# Substitutions in an antibody Fv against a DUF3343 protein

The target is a DUF3343 domain-containing protein from a Clostridiaceae bacterium.

Target sequence: MYIAIFQNQNECVKVHSLLTKRGIQSDIIATPRKYLRTGSCSYCLRFHPHNIDRVRQSAKSAGIPILAIYKL

Starting heavy (HC) and light (LC) chains, each numbered sequentially: VH: EVQLLESGGGLVQPGGSLRLSCAASGFTFSSHLMSWVRQAPGKGLEWVSAIFPVGNIAYYADSVKGRFTISRDNSKNTLYLQMNSLRDEDTAVYYCAKFNKYDGSPPKGDWGQGTLVTVSS VL: DIQMTQSPSSLSASVGDRVTITCQASQDIDVYLNWYQQRPGKAPKLLIFEASRLLTGVPSRFSGSGSGTDFTFTISSLQPEDIATYYCQQVYRVRTTFGQGTKLEIK

Co-folded model of the target and the binder:
Amino acid sequence: MYIAIFQNQNECVKVHSLLTKRGIQSDIIATPRKYLRTGSCSYCLRFHPHNIDRVRQSAKSAGIPILAIYKL
Amino acid sequence: EVQLLESGGGLVQPGGSLRLSCAASGFTFSSHLMSWVRQAPGKGLEWVSAIFPVGNIAYYADSVKGRFTISRDNSKNTLYLQMNSLRDEDTAVYYCAKFNKYDGSPPKGDWGQGTLVTVSS
Amino acid sequence: DIQMTQSPSSLSASVGDRVTITCQASQDIDVYLNWYQQRPGKAPKLLIFEASRLLTGVPSRFSGSGSGTDFTFTISSLQPEDIATYYCQQVYRVRTTFGQGTKLEIK
Repeated sequence: MYIAIFQNQNECVKVHSLLTKRGIQSDIIATPRKYLRTGSCSYCLRFHPHNIDRVRQSAKSAGIPILAIYKL
Repeated sequence: EVQLLESGGGLVQPGGSLRLSCAASGFTFSSHLMSWVRQAPGKGLEWVSAIFPVGNIAYYADSVKGRFTISRDNSKNTLYLQMNSLRDEDTAVYYCAKFNKYDGSPPKGDWGQGTLVTVSS
Repeated sequence: DIQMTQSPSSLSASVGDRVTITCQASQDIDVYLNWYQQRPGKAPKLLIFEASRLLTGVPSRFSGSGSGTDFTFTISSLQPEDIATYYCQQVYRVRTTFGQGTKLEIK
């Protein structure tokens, strides 16, 4: 599984909502402690690695930057 | 100081409806995930529902899905739970709560006092 | 859903005893575990967050440890006012879940 980190909770939720509308499975989880940074959202988006391009495209279409992607 | 105050509980017959309210203060309500948790008499804590700050995305326990609707009014700092098709097993104290402090501030008292819902024929 | 298995269900101990309660998650929840105290007729009170961090004003006899799936809550020297039911809670997912509770009594 991969996680995408966003600047704030609203952006994370908006991207998740858009993925849901597009039929792309994802989940919102607490950001694992080792990836938690000052100035980043404590929630992150979890998704299957094969969806990475669709997740990037959906965030871009909403004008929402992804700060980082990590493998869980 | 965080304050959460539930209201709207009462006695209702099976199949009836109630709407619970939770007035929030002492934090930025519009930036927090809000939840309902219930506790049947003499039983443990059961999560019921949660709603994100943007108001469109809500989650429900399987036991209440399709019967309960969580909502929020960020302009009034108020959380709601519309409960329809009530059953005897919905009898519980219902708590308004917030979990997960990811804004960098320390957590403090994250539960209301509860409001009792009794479903009885 | 993440199941939280709490042990024991009930416990009797004497004043001054060390009390230990365990909580096991059905999957990795990192450190996102809370411990609550609930006295009869009262709302739950948060004691510990992020597995090991004491809330301000909580007595130092309370402690927590663990990460991943296995968590421990300890009262180093039991006091009469510690009579309560204790719950663990995972807050890793939005669909938060609670342990069954541990009823603590003083004998």

Every structure here, and every gain, loss or tie in binding, is computed rather than measured.

## 1. LC Y32H

Predicted binding is weaker with LC Y32H, so the starting design remains the baseline. This CDR-L1 tyrosine lies against target A30 and T31 and hydrogen-bonds to the T31 backbone. The smaller histidine keeps only A30, and HC P53 also loses touch with target Q9. These losses may contribute to the drop.

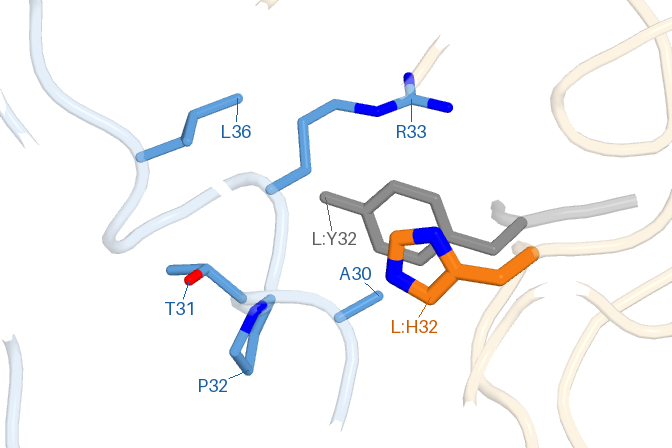
LC Y32H near target A30, T31 and R33, with the old side chain gray, the new one orange and target residues blue. The close-ups each come from a single predicted structure, whose polar contacts are dashed; the description keeps to bonds found in a majority of the models.

## 2. HC I57L

HC I57L is computed to be favorable and joins the baseline. In CDR-H2, isoleucine contacts V13 and S17 on a target helix, while leucine contacts V13 and H16. The two are equally large and similarly hydrophobic, so the gain probably comes from shape, with leucine's branch sitting farther from the backbone.

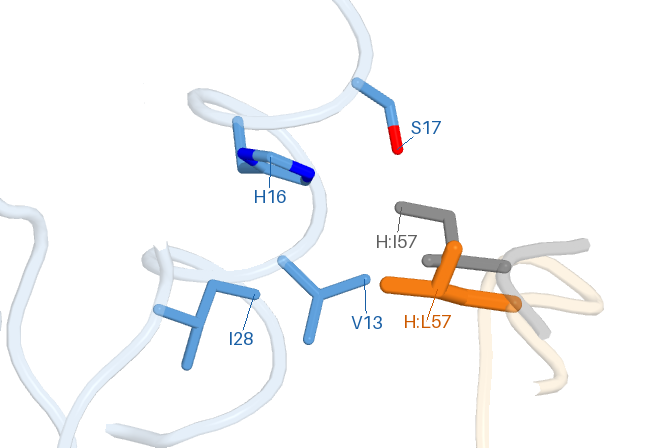
HC I57L beside target V13, H16 and S17.

## 3. LC D30R

With LC D30R, predicted binding is far weaker, and the substitution is dropped. The CDR-L1 aspartate hydrogen-bonds to the backbone of target R33, whereas the mutant cannot be placed reliably. Replacing a short hydrogen-bond acceptor with a long cation, next to a target arginine, is a plausible cause.

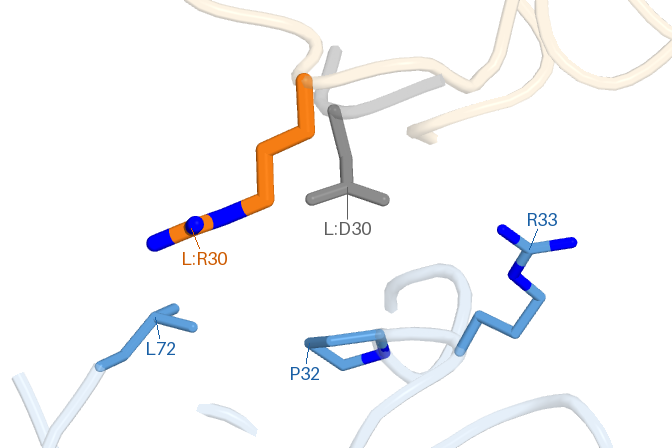
LC D30R with target P32, R33 and L72.

## 4. LC V91L and T96S

Together, LC V91L and T96S give stronger predicted binding, and both are carried forward. Within CDR-L3, position 91 only grazes target A30 as either valine or leucine, and position 96 has no lasting target contact before or after. The contacts do not explain the gain, and neither substitution can be credited alone.

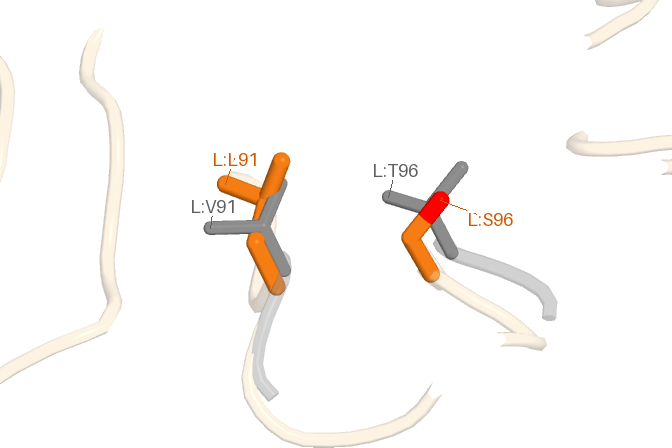
LC V91L and T96S, with no target residue close enough to draw.

## 5. HC P53I

HC P53I is computed to be unfavorable and is not kept. The CDR-H2 proline rests against target Q9. Isoleucine retains that contact, reaches target N10 and adds a backbone hydrogen bond to Q9. Extra contacts evidently do not guarantee a gain, and proline's rigidity may matter more to this loop.

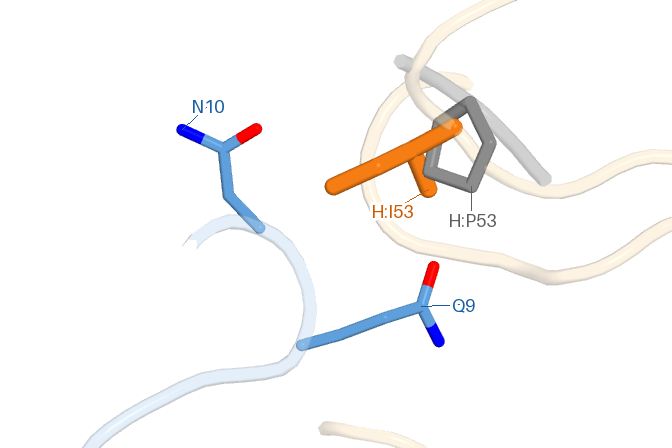
HC P53I next to target Q9 and N10.

## 6. LC E50L

Predicted binding is about the same with LC E50L, so the baseline stands. This CDR-L2 glutamate forms a salt bridge with target R33 in the starting design, but in the current baseline it only brushes that arginine. Leucine lies against R33 instead, apparently trading one minor interaction for another.

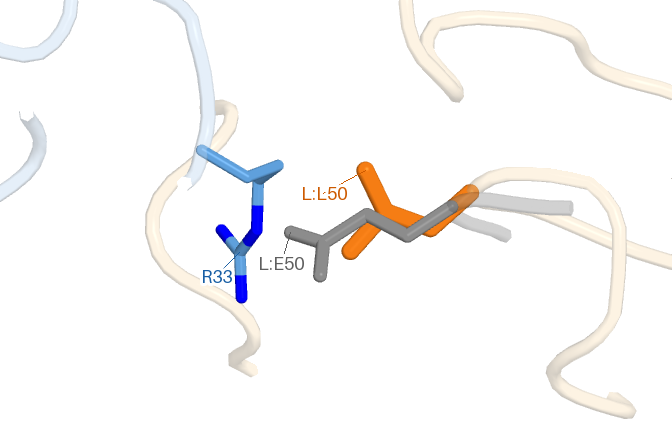
LC E50L alongside target R33.

## 7. LC E50D

LC E50D is computed to be neutral, and glutamate stays. Aspartate preserves the charge but is shorter, and the faint contact with target R33 disappears. HC Y102 also loses its contact with target A30. Neither interaction seems to contribute much.

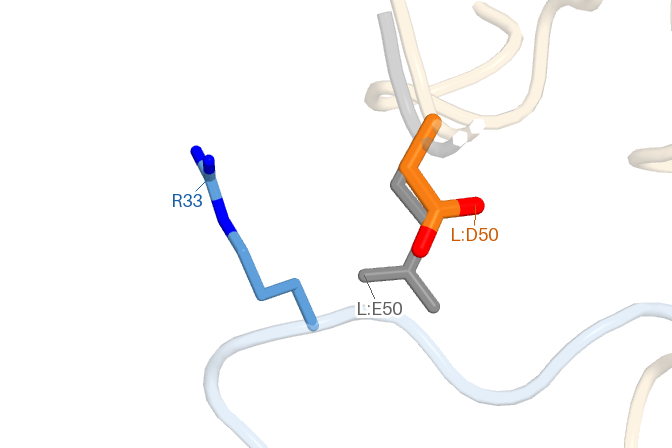
LC E50D and target R33.

## 8. LC Y32E

For LC Y32E, predicted binding is much weaker, and the baseline is unchanged. Glutamate keeps tyrosine's contact with target A30 but loses both the packing and the hydrogen bond at T31. HC V54 comes away from target V13, and HC Y102 from A30. A charge beside the nonpolar A30 may be costly to shield from water.

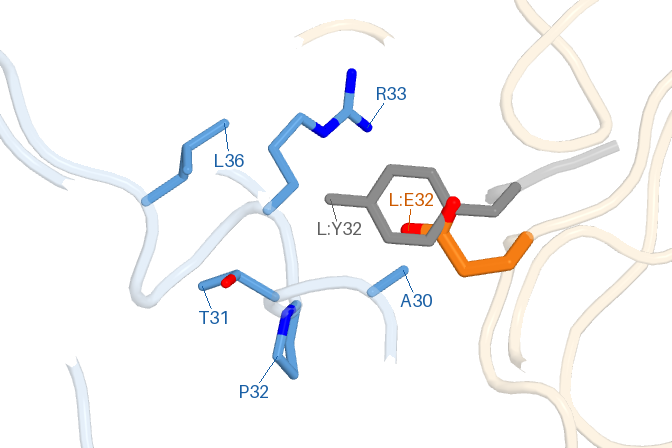
LC Y32E facing target A30, T31 and R33.

## 9. HC D103S

HC D103S leaves predicted binding essentially unchanged and is not adopted. The CDR-H3 aspartate skims target S42, and serine skims target S40 instead. HC K101 gains a backbone hydrogen bond to S42, while HC Y102 loses target A30. Position 103 looks peripheral, with little need for its charge.

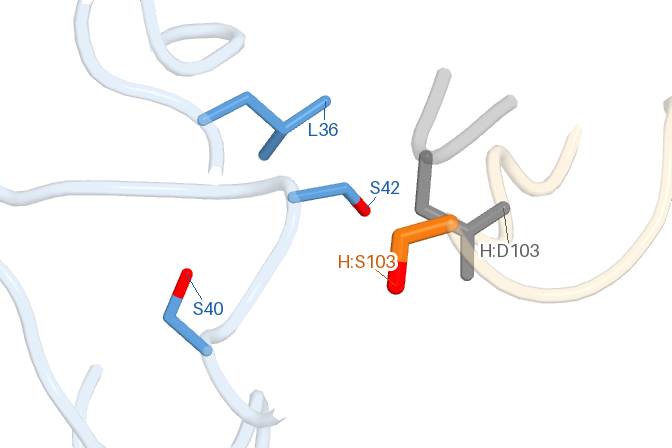
HC D103S near target L36, S40 and S42.

## 10. LC Y32W

The computed effect of LC Y32W is neutral, so tyrosine stays. Tryptophan preserves the contacts with target A30 and T31, including the hydrogen bond to the T31 backbone, and extends to R33 and L36. HC Y102 again loses A30. A larger ring fits, but its extra reach brings no net benefit.

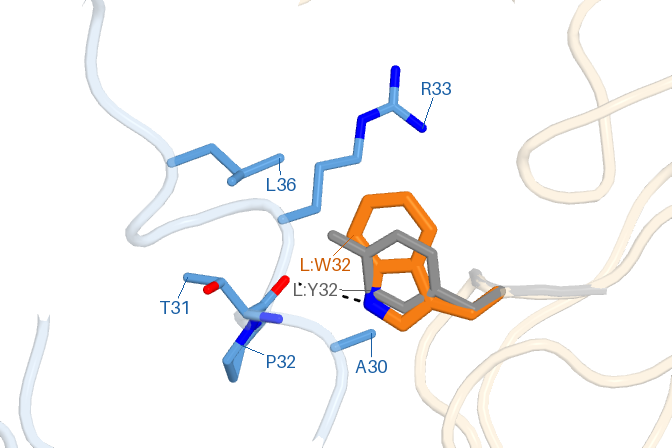
LC Y32W with target A30, T31, R33 and L36.

## 11. HC G55L

Predicted binding is stronger with HC G55L, which enters the baseline. Glycine at this CDR-H2 position has no side chain and no persistent target contact. Leucine reaches target K14, on the helix that HC L57 already touches. It probably covers the hydrocarbon stem of the lysine, widening the nonpolar contact area.

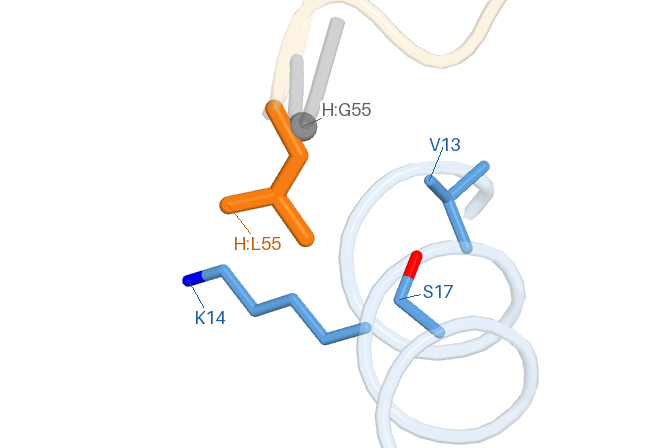
HC G55L beside target V13, K14 and S17.

## 12. LC L91I

LC L91I makes no real difference to predicted binding, and leucine is retained. Both isomers make only glancing contact with target A30. Unlike at HC 57, branching appears unimportant here, perhaps because so little of the side chain meets the target.

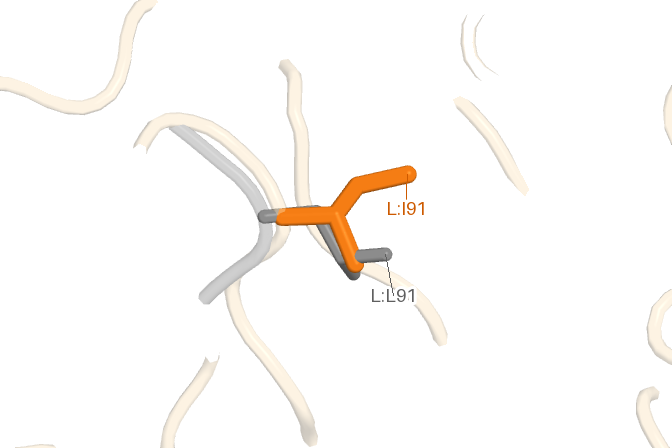
LC L91I, with no target residue near enough to show.

## 13. LC R93K

Predicted binding holds steady with LC R93K, so the baseline keeps arginine. In CDR-L3, that arginine forms a salt bridge with target D27 while sitting near the positive target R46. Lysine loses the bridge and remains near R46. The bridge therefore seems to be worth little.

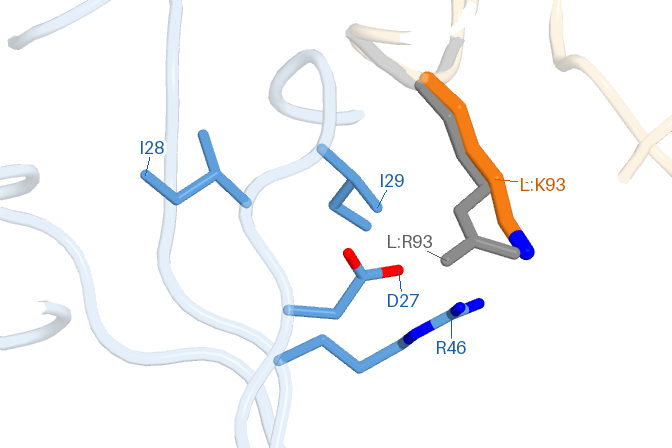
LC R93K near target D27, I29 and R46.

## 14. HC K101L

HC K101L is computed to be favorable and becomes part of the baseline. The CDR-H3 lysine has no stable target contact, whereas leucine nestles against target A30, S42 and Y43. A nonpolar side chain likely suits the alanine methyl and tyrosine ring better than a charged one. The gain comes despite LC R53 now sitting near the like-charged target R33.

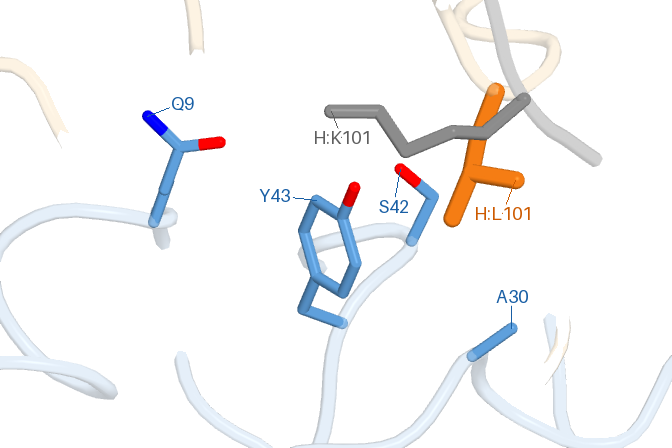
HC K101L among target A30, S42 and Y43.

## 15. HC F52S and LC V31Y

Combining HC F52S with LC V31Y makes predicted binding far weaker, and neither is kept. In the baseline, HC F52 spans target Q9, V13, I28 and Y43, and LC V31 leans on target R33. The mutant has no dependable modelled pose. Serine could leave a hydrophobic gap and tyrosine could crowd R33, but their effects cannot be separated.

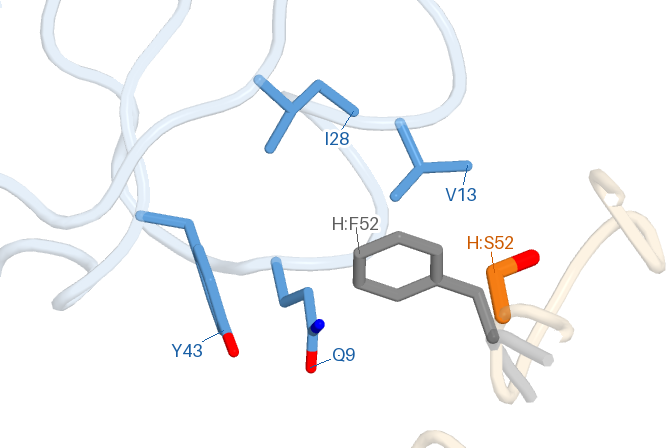
HC F52S with target Q9, V13, I28 and Y43.

## 16. LC E50Q

With LC E50Q, predicted binding stays level, and the baseline carries on. Glutamine removes the charge and gives up the marginal contact with target R33, while HC Y102 gains a backbone hydrogen bond to target S42. As with leucine and aspartate, the result suggests that little depends on this position.

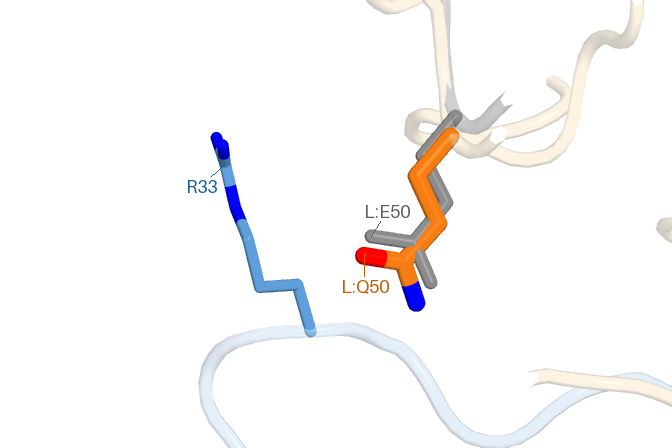
LC E50Q near target R33.

## 17. LC Y32A

LC Y32A is computed to be neutral and is not carried forward. Alanine only grazes target A30 and loses tyrosine's interactions with T31. However, HC Y102 now hydrogen-bonds to the T31 backbone and contacts target L36 and S42, which may compensate. Histidine and glutamate show no such rescue, though they are tested on earlier baselines. The LC Y32 hydrogen bond thus appears replaceable.

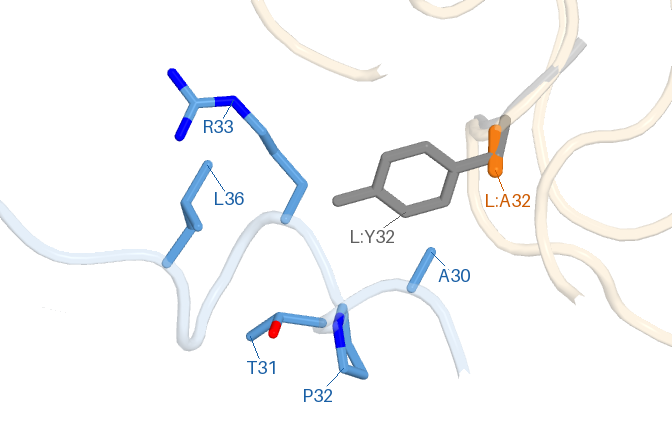
LC Y32A with target A30, T31 and L36.

## The final design

The best design carries HC G55L, I57L and K101L with LC V91L and T96S. Its predicted binding is much stronger than that of the starting design, and its interface is modelled with confidence.

Final sequences: VH: EVQLLESGGGLVQPGGSLRLSCAASGFTFSSHLMSWVRQAPGKGLEWVSAIFPVLNLAYYADSVKGRFTISRDNSKNTLYLQMNSLRDEDTAVYYCAKFNLYDGSPPKGDWGQGTLVTVSS VL: DIQMTQSPSSLSASVGDRVTITCQASQDIDVYLNWYQQRPGKAPKLLIFEASRLLTGVPSRFSGSGSGTDFTFTISSLQPEDIATYYCQQLYRVRSTFGQGTKLEIK

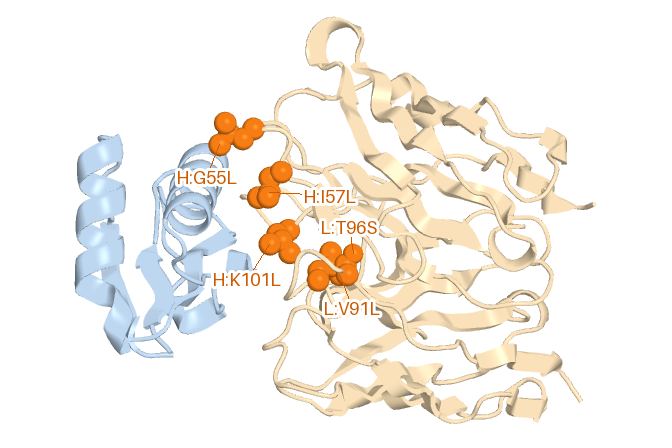
The final complex, with the target pale blue, the binder pale orange and side chains that differ from the start as orange spheres.

## What this target wants

The predictions favor nonpolar coverage of two neighboring target surfaces. Leucines at HC 55 and 57 cover the helix at V13, K14 and H16, and leucine at HC 101 meets A30, S42 and Y43. Aromatic HC F52 links these regions and looks worth keeping, although it is never changed alone. Proline is preferred to isoleucine at HC 53.

The light chain holds the target backbone, with LC Y92 hydrogen-bonding to A30, LC Y32 to T31 and LC D30 to R33. The predictions favor keeping aspartate at LC 30, and tyrosine, tryptophan or, in the final background, alanine at LC 32. LC L91 and S96 help as a pair, for reasons the contacts do not reveal. LC 50, LC 93 and HC 103 tolerate the replacements tried, so their charge pairing or polar contacts seem secondary.

The computed results argue against arginine at LC 30, glutamate or histidine at LC 32, and HC F52S combined with LC V31Y.